# Editing a minibinder against a Rhodospirillaceae thioesterase

The target was a thioesterase from Rhodospirillaceae bacterium.

Target sequence: MDGMVGKENYVFWWKENIRWGDQDAMGHVNNVQFARYIEASRIPFLRTLLVGGNGKSADFILAHLEVDYLLEMHFPGHVLIGTNVEEIGNTSVTLSHGLFKDNHQTGRGKSIVVHINSKDRRPKSISQDLRDELLQLKGQDN

Starting binder sequence: SDNGFEVLASRFSPDGKSRVALVRSERGKAFAHISVFEGDDEQMFLNLPLNPEEQEILRAALAQ

A model of the two together, with the target as the first chain:
Amino acid sequence: MDGMVGKENYVFWWKENIRWGDQDAMGHVNNVQFARYIEASRIPFLRTLLVGGNGKSADFILAHLEVDYLLEMHFPGHVLIGTNVEEIGNTSVTLSHGLFKDNHQTGRGKSIVVHINSKDRRPKSISQDLRDELLQLKGQDN
Amino acid sequence: SDNGFEVLASRFSPDGKSRVALVRSERGKAFAHISVFEGDDEQMFLNLPLNPEEQEILRAALAQ
């Protein structure tokens, strides 16, 4: 699968500027920043894009994050982070992420987020309305 | 070509903060590209695949 096919797999995209301070003494964007870029896309994906049916708010917490480091990145410029829904469980959602700079994939990630009750923060079943919203955001190869 | 997609038609919102576009990938696949801007920067966007009927509906709507 080439880089152009990979970009077509993601539904939601966030643009994140690379800061000079993101680089470490080795002269490359520090590996920890890849997770920060993924988070920068995940938050608006979950909080802005998913409105929820019947006026209900949906809260999620991060339970698992995987990051593959494919290519080094450098200041200046920006990274584009693509996100789609990979899998929808009873209380959890698996998200796939792709990081791209200058039309090359530089990283790949997976987030598992858990739907929670806002008051007690315990896991909560994903309603059919919320499931229907998430289904609209699945990748094309799912 | 923005982000590797060819823009076939587009329309900005009256306030310039968003854009709806019909775009085509290098492989010829059509998408609705829905963008939100922060100033001149395309901060975030959706690429939603379109079947041929949906592509024509969007093209006609953007032609007005």

Every structure and every verdict on binding here came from a computed prediction of the interface, with nothing measured.

## Strand 4 and strand 1

Round 1 tried F45L+L46A in the binder's fourth strand. F45 had rested against the target's W13 and shared a backbone hydrogen bond with it, while L46 had nestled among the target's V11, F12 and L49. The variant ranked far worse than the starting design, which remained the baseline. It could not be placed on the target with confidence. Shrinking both side chains probably removed too much hydrophobic surface, though their effects could not be separated.

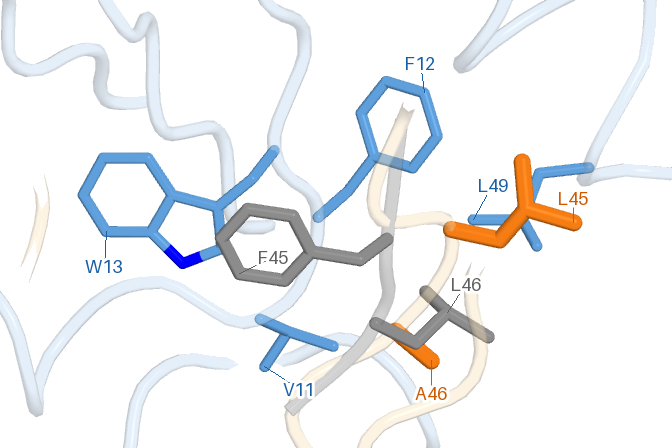
F45L+L46A laid onto the earlier pose near target V11, F12, W13 and L49, with old side chains gray, new ones orange and target residues blue. Each close-up shows one of several predicted models, with close polar atoms joined by dashes; a bond that most other predictions lack is treated as absent in the text.

Round 2 made F5V+E42H. F5, in strand 1, had only grazed the target's E8, and E42, in strand 4, had just reached the target's K15. This pair was predicted to impair binding severely. The valine held no steady contact, H42 still brushed K15, and the pose shifted, costing the binder's S25 its hydrogen bond and packing with E8. The harm may have come indirectly, through the way the binder sat.

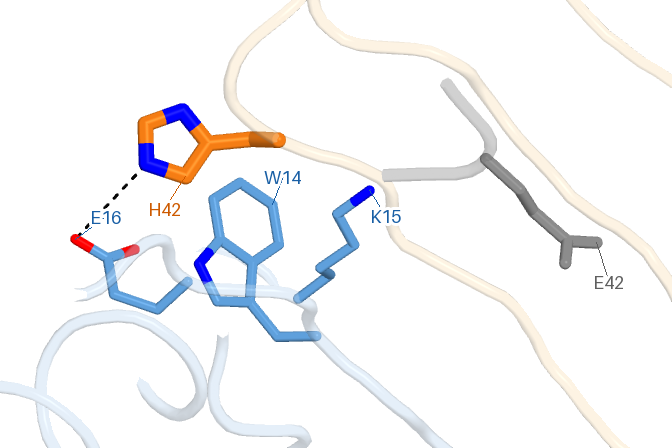
E42H beside target W14, K15 and E16, with the old binder laid onto the new pose.

In round 3, F45L+L46R again replaced the ring over target W13 and the leucine among target V11, F12 and L49. The design ranked far lower. L45 lost the backbone bond to W13 and lay against target F12 and T48, while R46 hydrogen-bonded to T48 and touched target L137. The binder's N47 picked up contacts with target Y10 and V11. A charged side chain probably suited the greasy patch poorly and disturbed the strand pairing, although L46R was not tested alone.

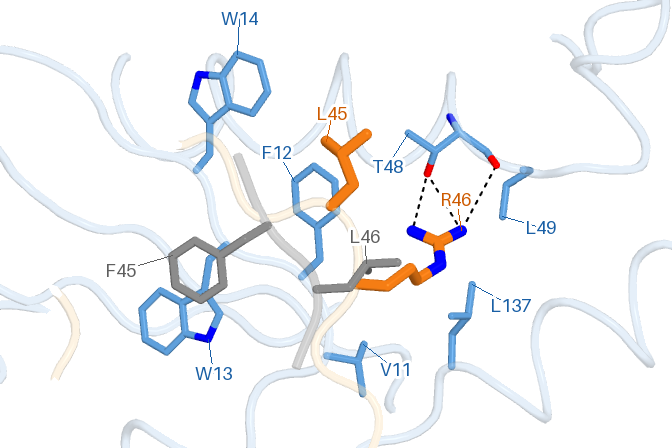
F45L+L46R among target V11, F12, W13, T48, L49 and L137.

## The loops and the contact with W13

Round 4 tested N3D, at a binder loop residue that had made a backbone hydrogen bond to the target's K7. The ranking hardly moved, and the edit was not kept. D3 only skimmed target M4 and K7. An acid near a lysine can look attractive, but no salt bridge appeared.

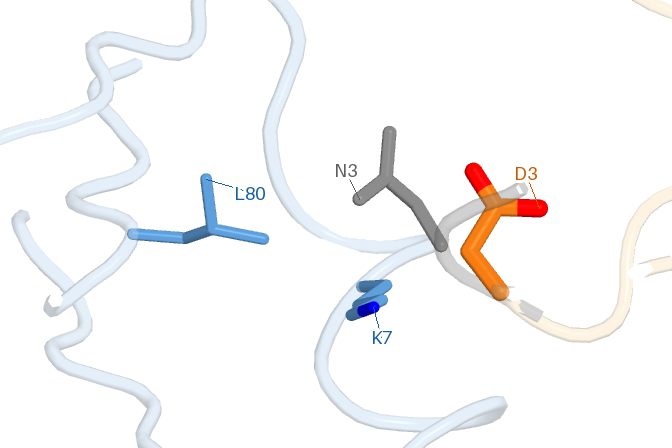
N3D near target K7 and L80.

F5I+R27Q followed in round 5. The binder's F5 had lightly touched target E8, and its loop residue R27 had leaned on target V5. The result was about level with the baseline. The pose shifted, I5 had no lasting contact, and Q27 just reached E8, suggesting that the packing against V5 was dispensable.

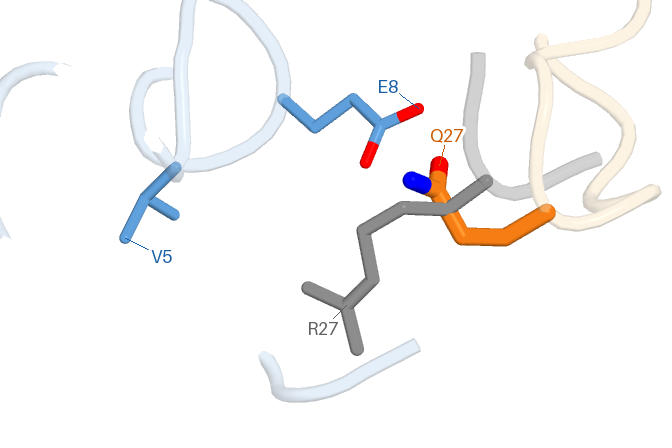
R27Q with target V5 and E8.

Round 6 made the single edit F45R, removing the strand 4 ring that lay on target W13. Predicted binding was essentially unchanged. R45 lost that packing but kept the backbone hydrogen bond. Nearby, the binder's N47 gained contacts with target Y10 and V11, while its L46 let go of V11. The backbone pairing, which many side chains can support, seemed to matter more here than the ring.

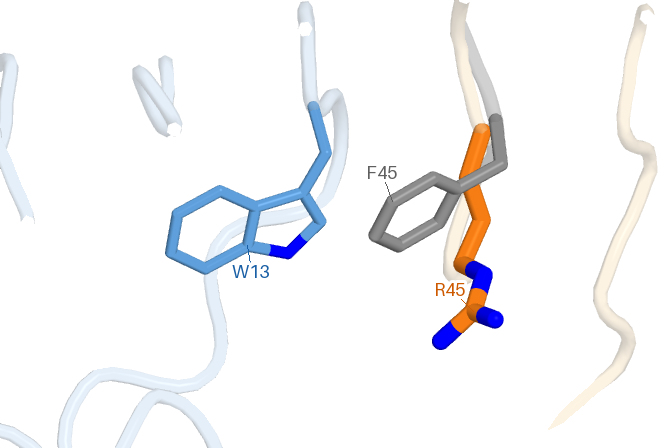
F45R next to target W13.

Round 7 combined E26W+K29R. E26, in a loop, had rested on target M4, and K29, in strand 3, had made glancing contact with target E8 and Q140. The pair ranked about the same as the baseline. W26 settled on target V5, and R29 formed a salt bridge with E8 and a hydrogen bond to target N142. Such polar contacts may only have repaid the cost of displacing water.

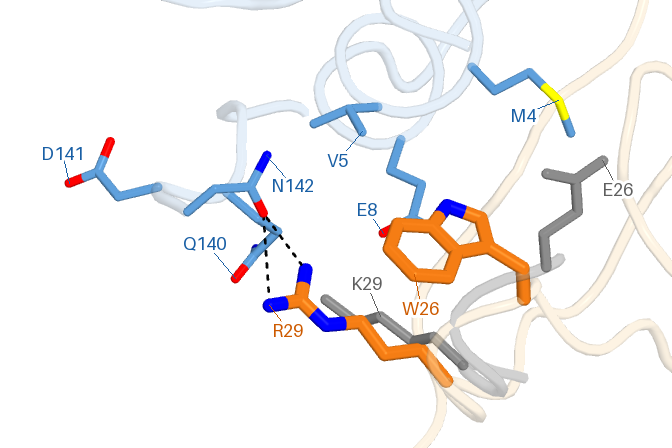
E26W+K29R with target M4, V5, E8, Q140 and N142.

With E26Q, round 8 took the charge off the loop residue that lay against target M4. This made no real difference to the ranking. Q26 had no steady partner on the target, so neither the charge nor the M4 contact appeared to contribute much.

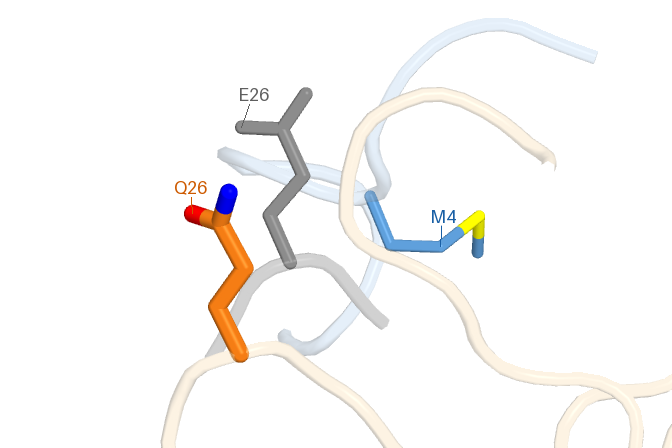
E26Q near target M4.

Round 9 tried S25A+F45E. S25, in strand 2, had hydrogen-bonded to and packed against target E8, and F45 had paired with target W13. The variant ranked worse. In a shifted pose, the binder's A25 and F31 were off E8, and its L46 was off target V11 and L49. E45 kept the W13 contacts and formed a salt bridge with target K7, but sat near the like charge of target D2; it and the binder's E42 also reached target M1. The missing hydroxyl, the repulsion or both could have been responsible.

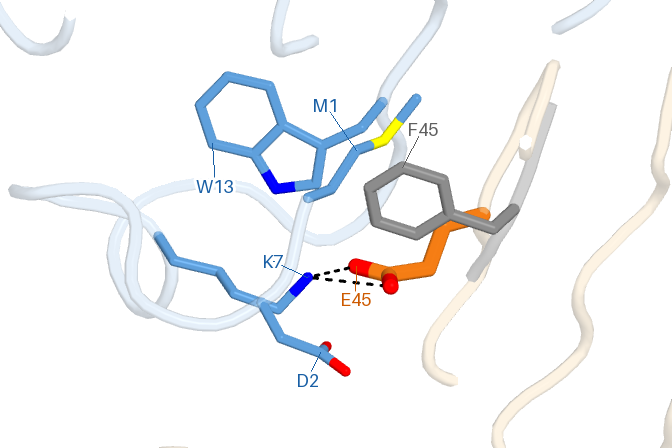
F45E among target M1, D2, K7 and W13.

Round 10 introduced N47W in strand 4, where the asparagine had shared a backbone hydrogen bond with target V11. It ranked neither clearly higher nor lower. The bond survived and the binder's L48 came to rest on V11, but the large ring found no packing of its own, which may be why it added nothing.

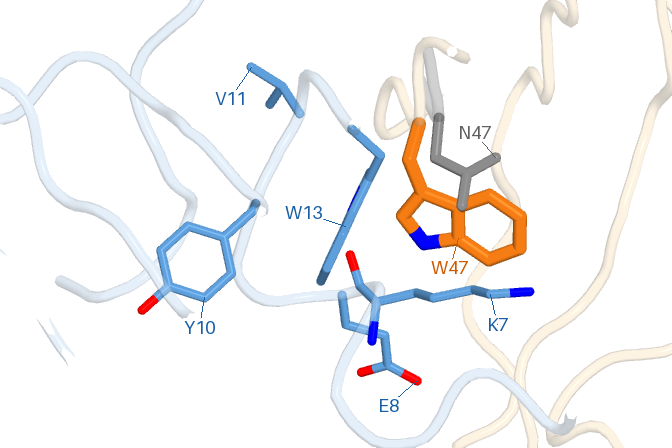
N47W near target K7, E8, Y10, V11 and W13.

In round 11, F5L+E26F changed the strand 1 residue that brushed target E8 and the loop residue on target M4. The ranking held steady. L5 made no consistent contact, and F26 lay against M4 as the glutamate had. A more hydrophobic partner for that methionine apparently offered little.

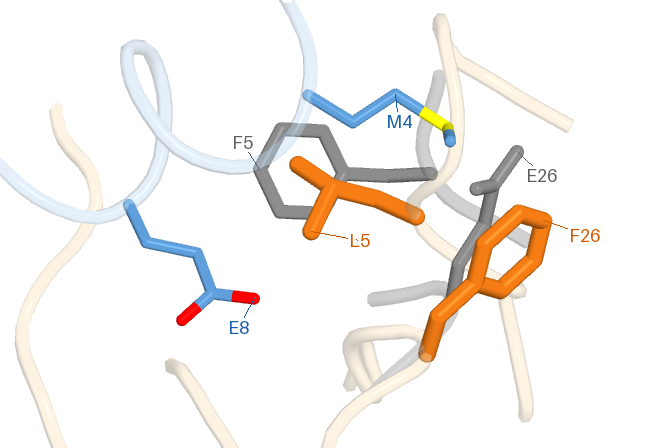
F5L+E26F with target M4 and E8.

Round 12 put a flexible, nonpolar side chain at the same contact with target M4, through E26M. Predicted binding stayed much as it was, and M26 merely grazed target E8. With tryptophan, glutamine, phenylalanine and methionine all tolerated, position 26 looked permissive. The starting design was still the baseline.

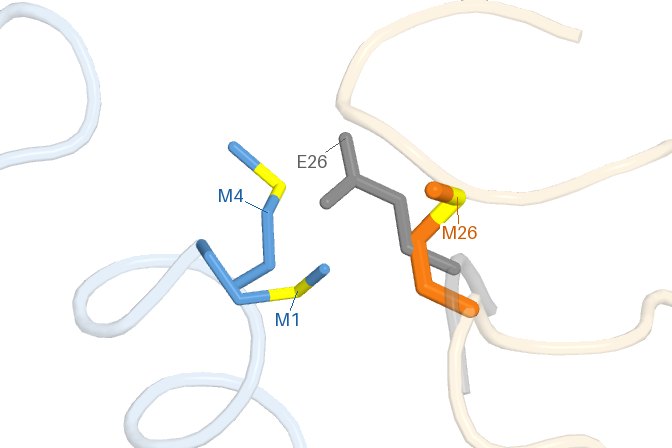
E26M near target M1 and M4.

## Along the paired strands

Round 13 made M44F+L46R in strand 4. M44 had packed against target F12 and W14, and L46 against target V11, F12 and L49. The design ranked far worse, and no reliable pose emerged. Like the earlier pairs that put alanine or arginine at position 46, it pointed to a need for hydrophobic bulk there, although the rigid ring at 44 may also have fitted badly.

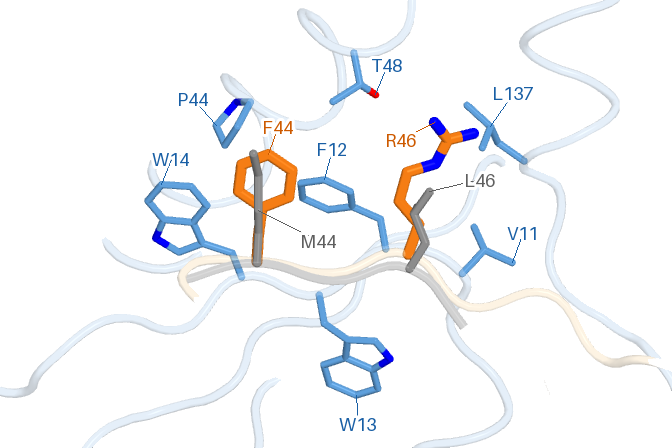
M44F+L46R with target V11, F12, W13, W14, P44, T48 and L137.

Round 14 turned to Q43I. The binder's Q43 had lain against target W14, paired backbone to backbone with target K15, and reached the K15 backbone with its side chain too. The edit left the ranking about where it was. I43 retained only the backbone pairing, so the glutamine's side-chain contacts seemed replaceable.

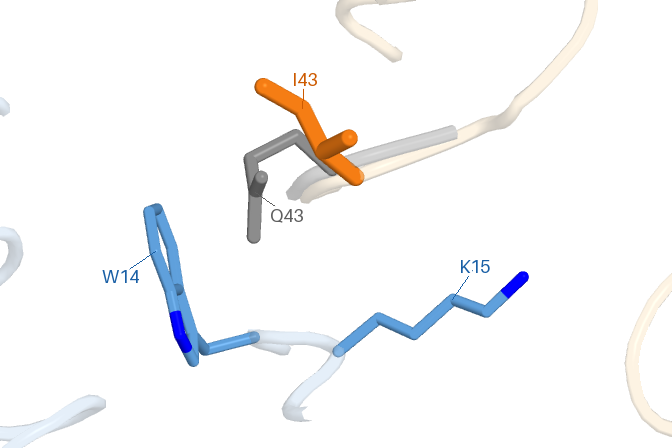
Q43I beside target W14 and K15.

Q43A, in round 15, cut the same glutamine beside target W14 and K15 down to a methyl group. It was predicted to impair binding. A43 kept the same backbone bond that isoleucine had, so the contacts did not explain the difference. One possibility is that glutamine and isoleucine both supported the strand better than the small, helix-favoring alanine.

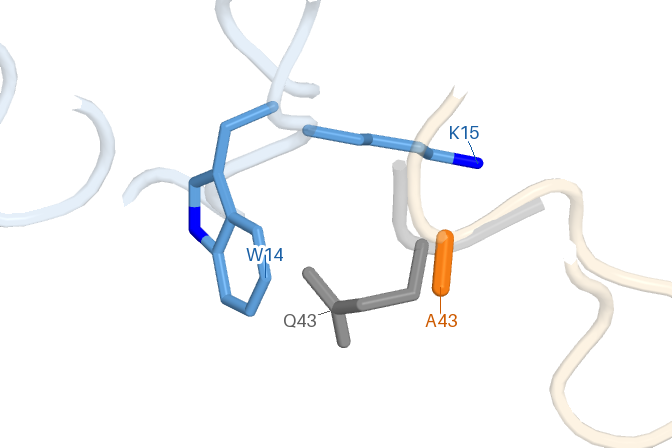
Q43A beside target W14 and K15.

Round 16 tried N47A, trimming the residue whose backbone paired with target V11. The variant ranked better and became the baseline. A47 kept the backbone bond, and the binder's K29 now packed against target E8. A small side chain may have let the binder settle more comfortably. Simply removing asparagine seemed insufficient, since tryptophan had brought no gain.

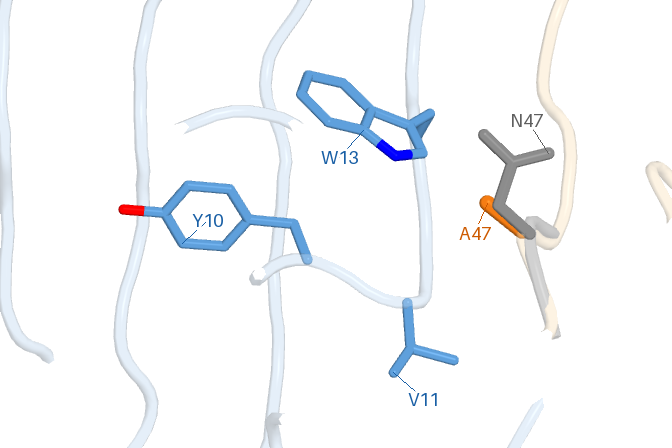
N47A near target Y10, V11 and W13.

## Around the target's K7, E8 and F12

Round 17 added N3D+H33R to the design carrying N47A. The binder's N3 had made a backbone hydrogen bond to target K7 and touched target L80, while H33, in strand 3, had no steady target contact. The pair was predicted to improve binding, and both edits were carried forward. D3 kept the K7 bond but left L80, R33 still had no regular partner, and the binder's F5 gained packing against K7. That packing may have helped, but the cause was unclear: N3D had been neutral on the earlier baseline, and H33R was never tried alone.

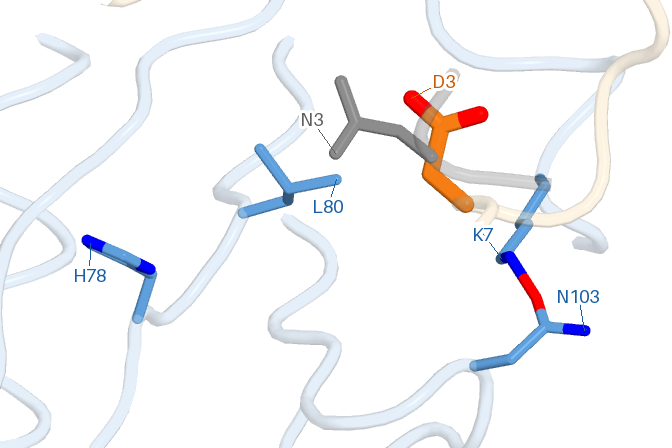
N3D with target K7, H78, L80 and N103.

Round 18 tested L46F, enlarging the strand 4 leucine that sat among target V11, F12 and L49. It ranked on a par with the new baseline and was not adopted. F46 stayed on F12 and reached target L137 in place of the others. The patch appeared to accept more than one shape of large hydrophobic side chain.

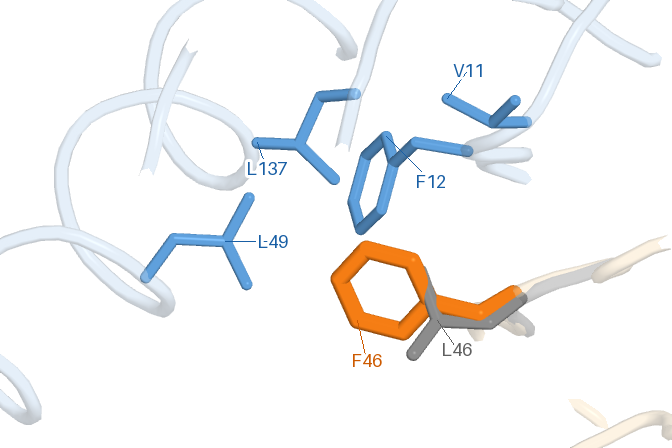
L46F among target V11, F12, L49 and L137.

Round 19 made F31L in strand 3, where the ring had rested against target E8. The ranking showed no clear change, so phenylalanine stayed. L31 covered E8 as well, suggesting that this contact did not require an aromatic ring.

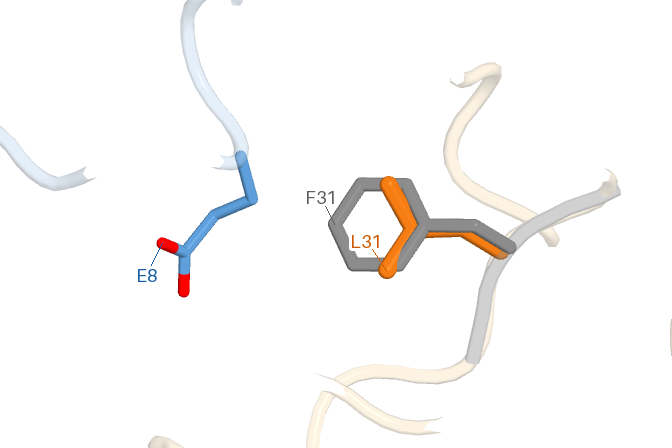
F31L next to target E8.

## The whole interface

The best design was the one from round 17, carrying N3D+H33R+N47A. It ranked far better than the start, and its interface was predicted with confidence.

Final binder sequence: SDDGFEVLASRFSPDGKSRVALVRSERGKAFARISVFEGDDEQMFLALPLNPEEQEILRAALAQ

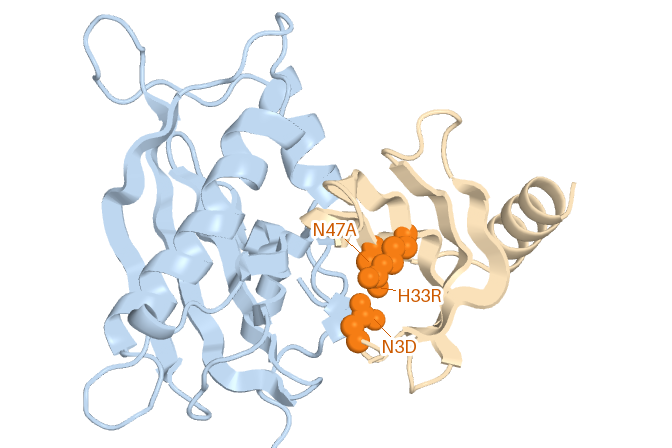
The final complex, with the target pale blue, the binder pale orange and side chains that differ from the start as orange spheres.

Above all, the predictions favored a binder strand paired with the target's own, with the backbones of binder positions 43, 45 and 47 bonded to target K15, W13 and V11. Their side-chain preferences differed. Position 43 accepted glutamine or isoleucine, position 45 accepted phenylalanine or arginine, and position 47 did best with alanine. Between them, leucine or phenylalanine at 46 covered the hydrophobic patch around target F12. The binder's M44 lay on target F12 and W14, and its D41 formed a salt bridge with K15, though neither was tested in isolation.

A second cluster met the target's helical K7 and E8. The binder's D3 and F5 held K7, while S25 offered E8 a hydrogen bond, R27 a salt bridge, and K29 and F31 packing. Leucine also served at 31, and position 26 tolerated everything tried.

The predictions argued against alanine at 43, and against combinations that pulled position 25 away from E8 or put a tiny or charged residue at 46. They favored keeping the strands paired, the patch around F12 covered and the serine on E8.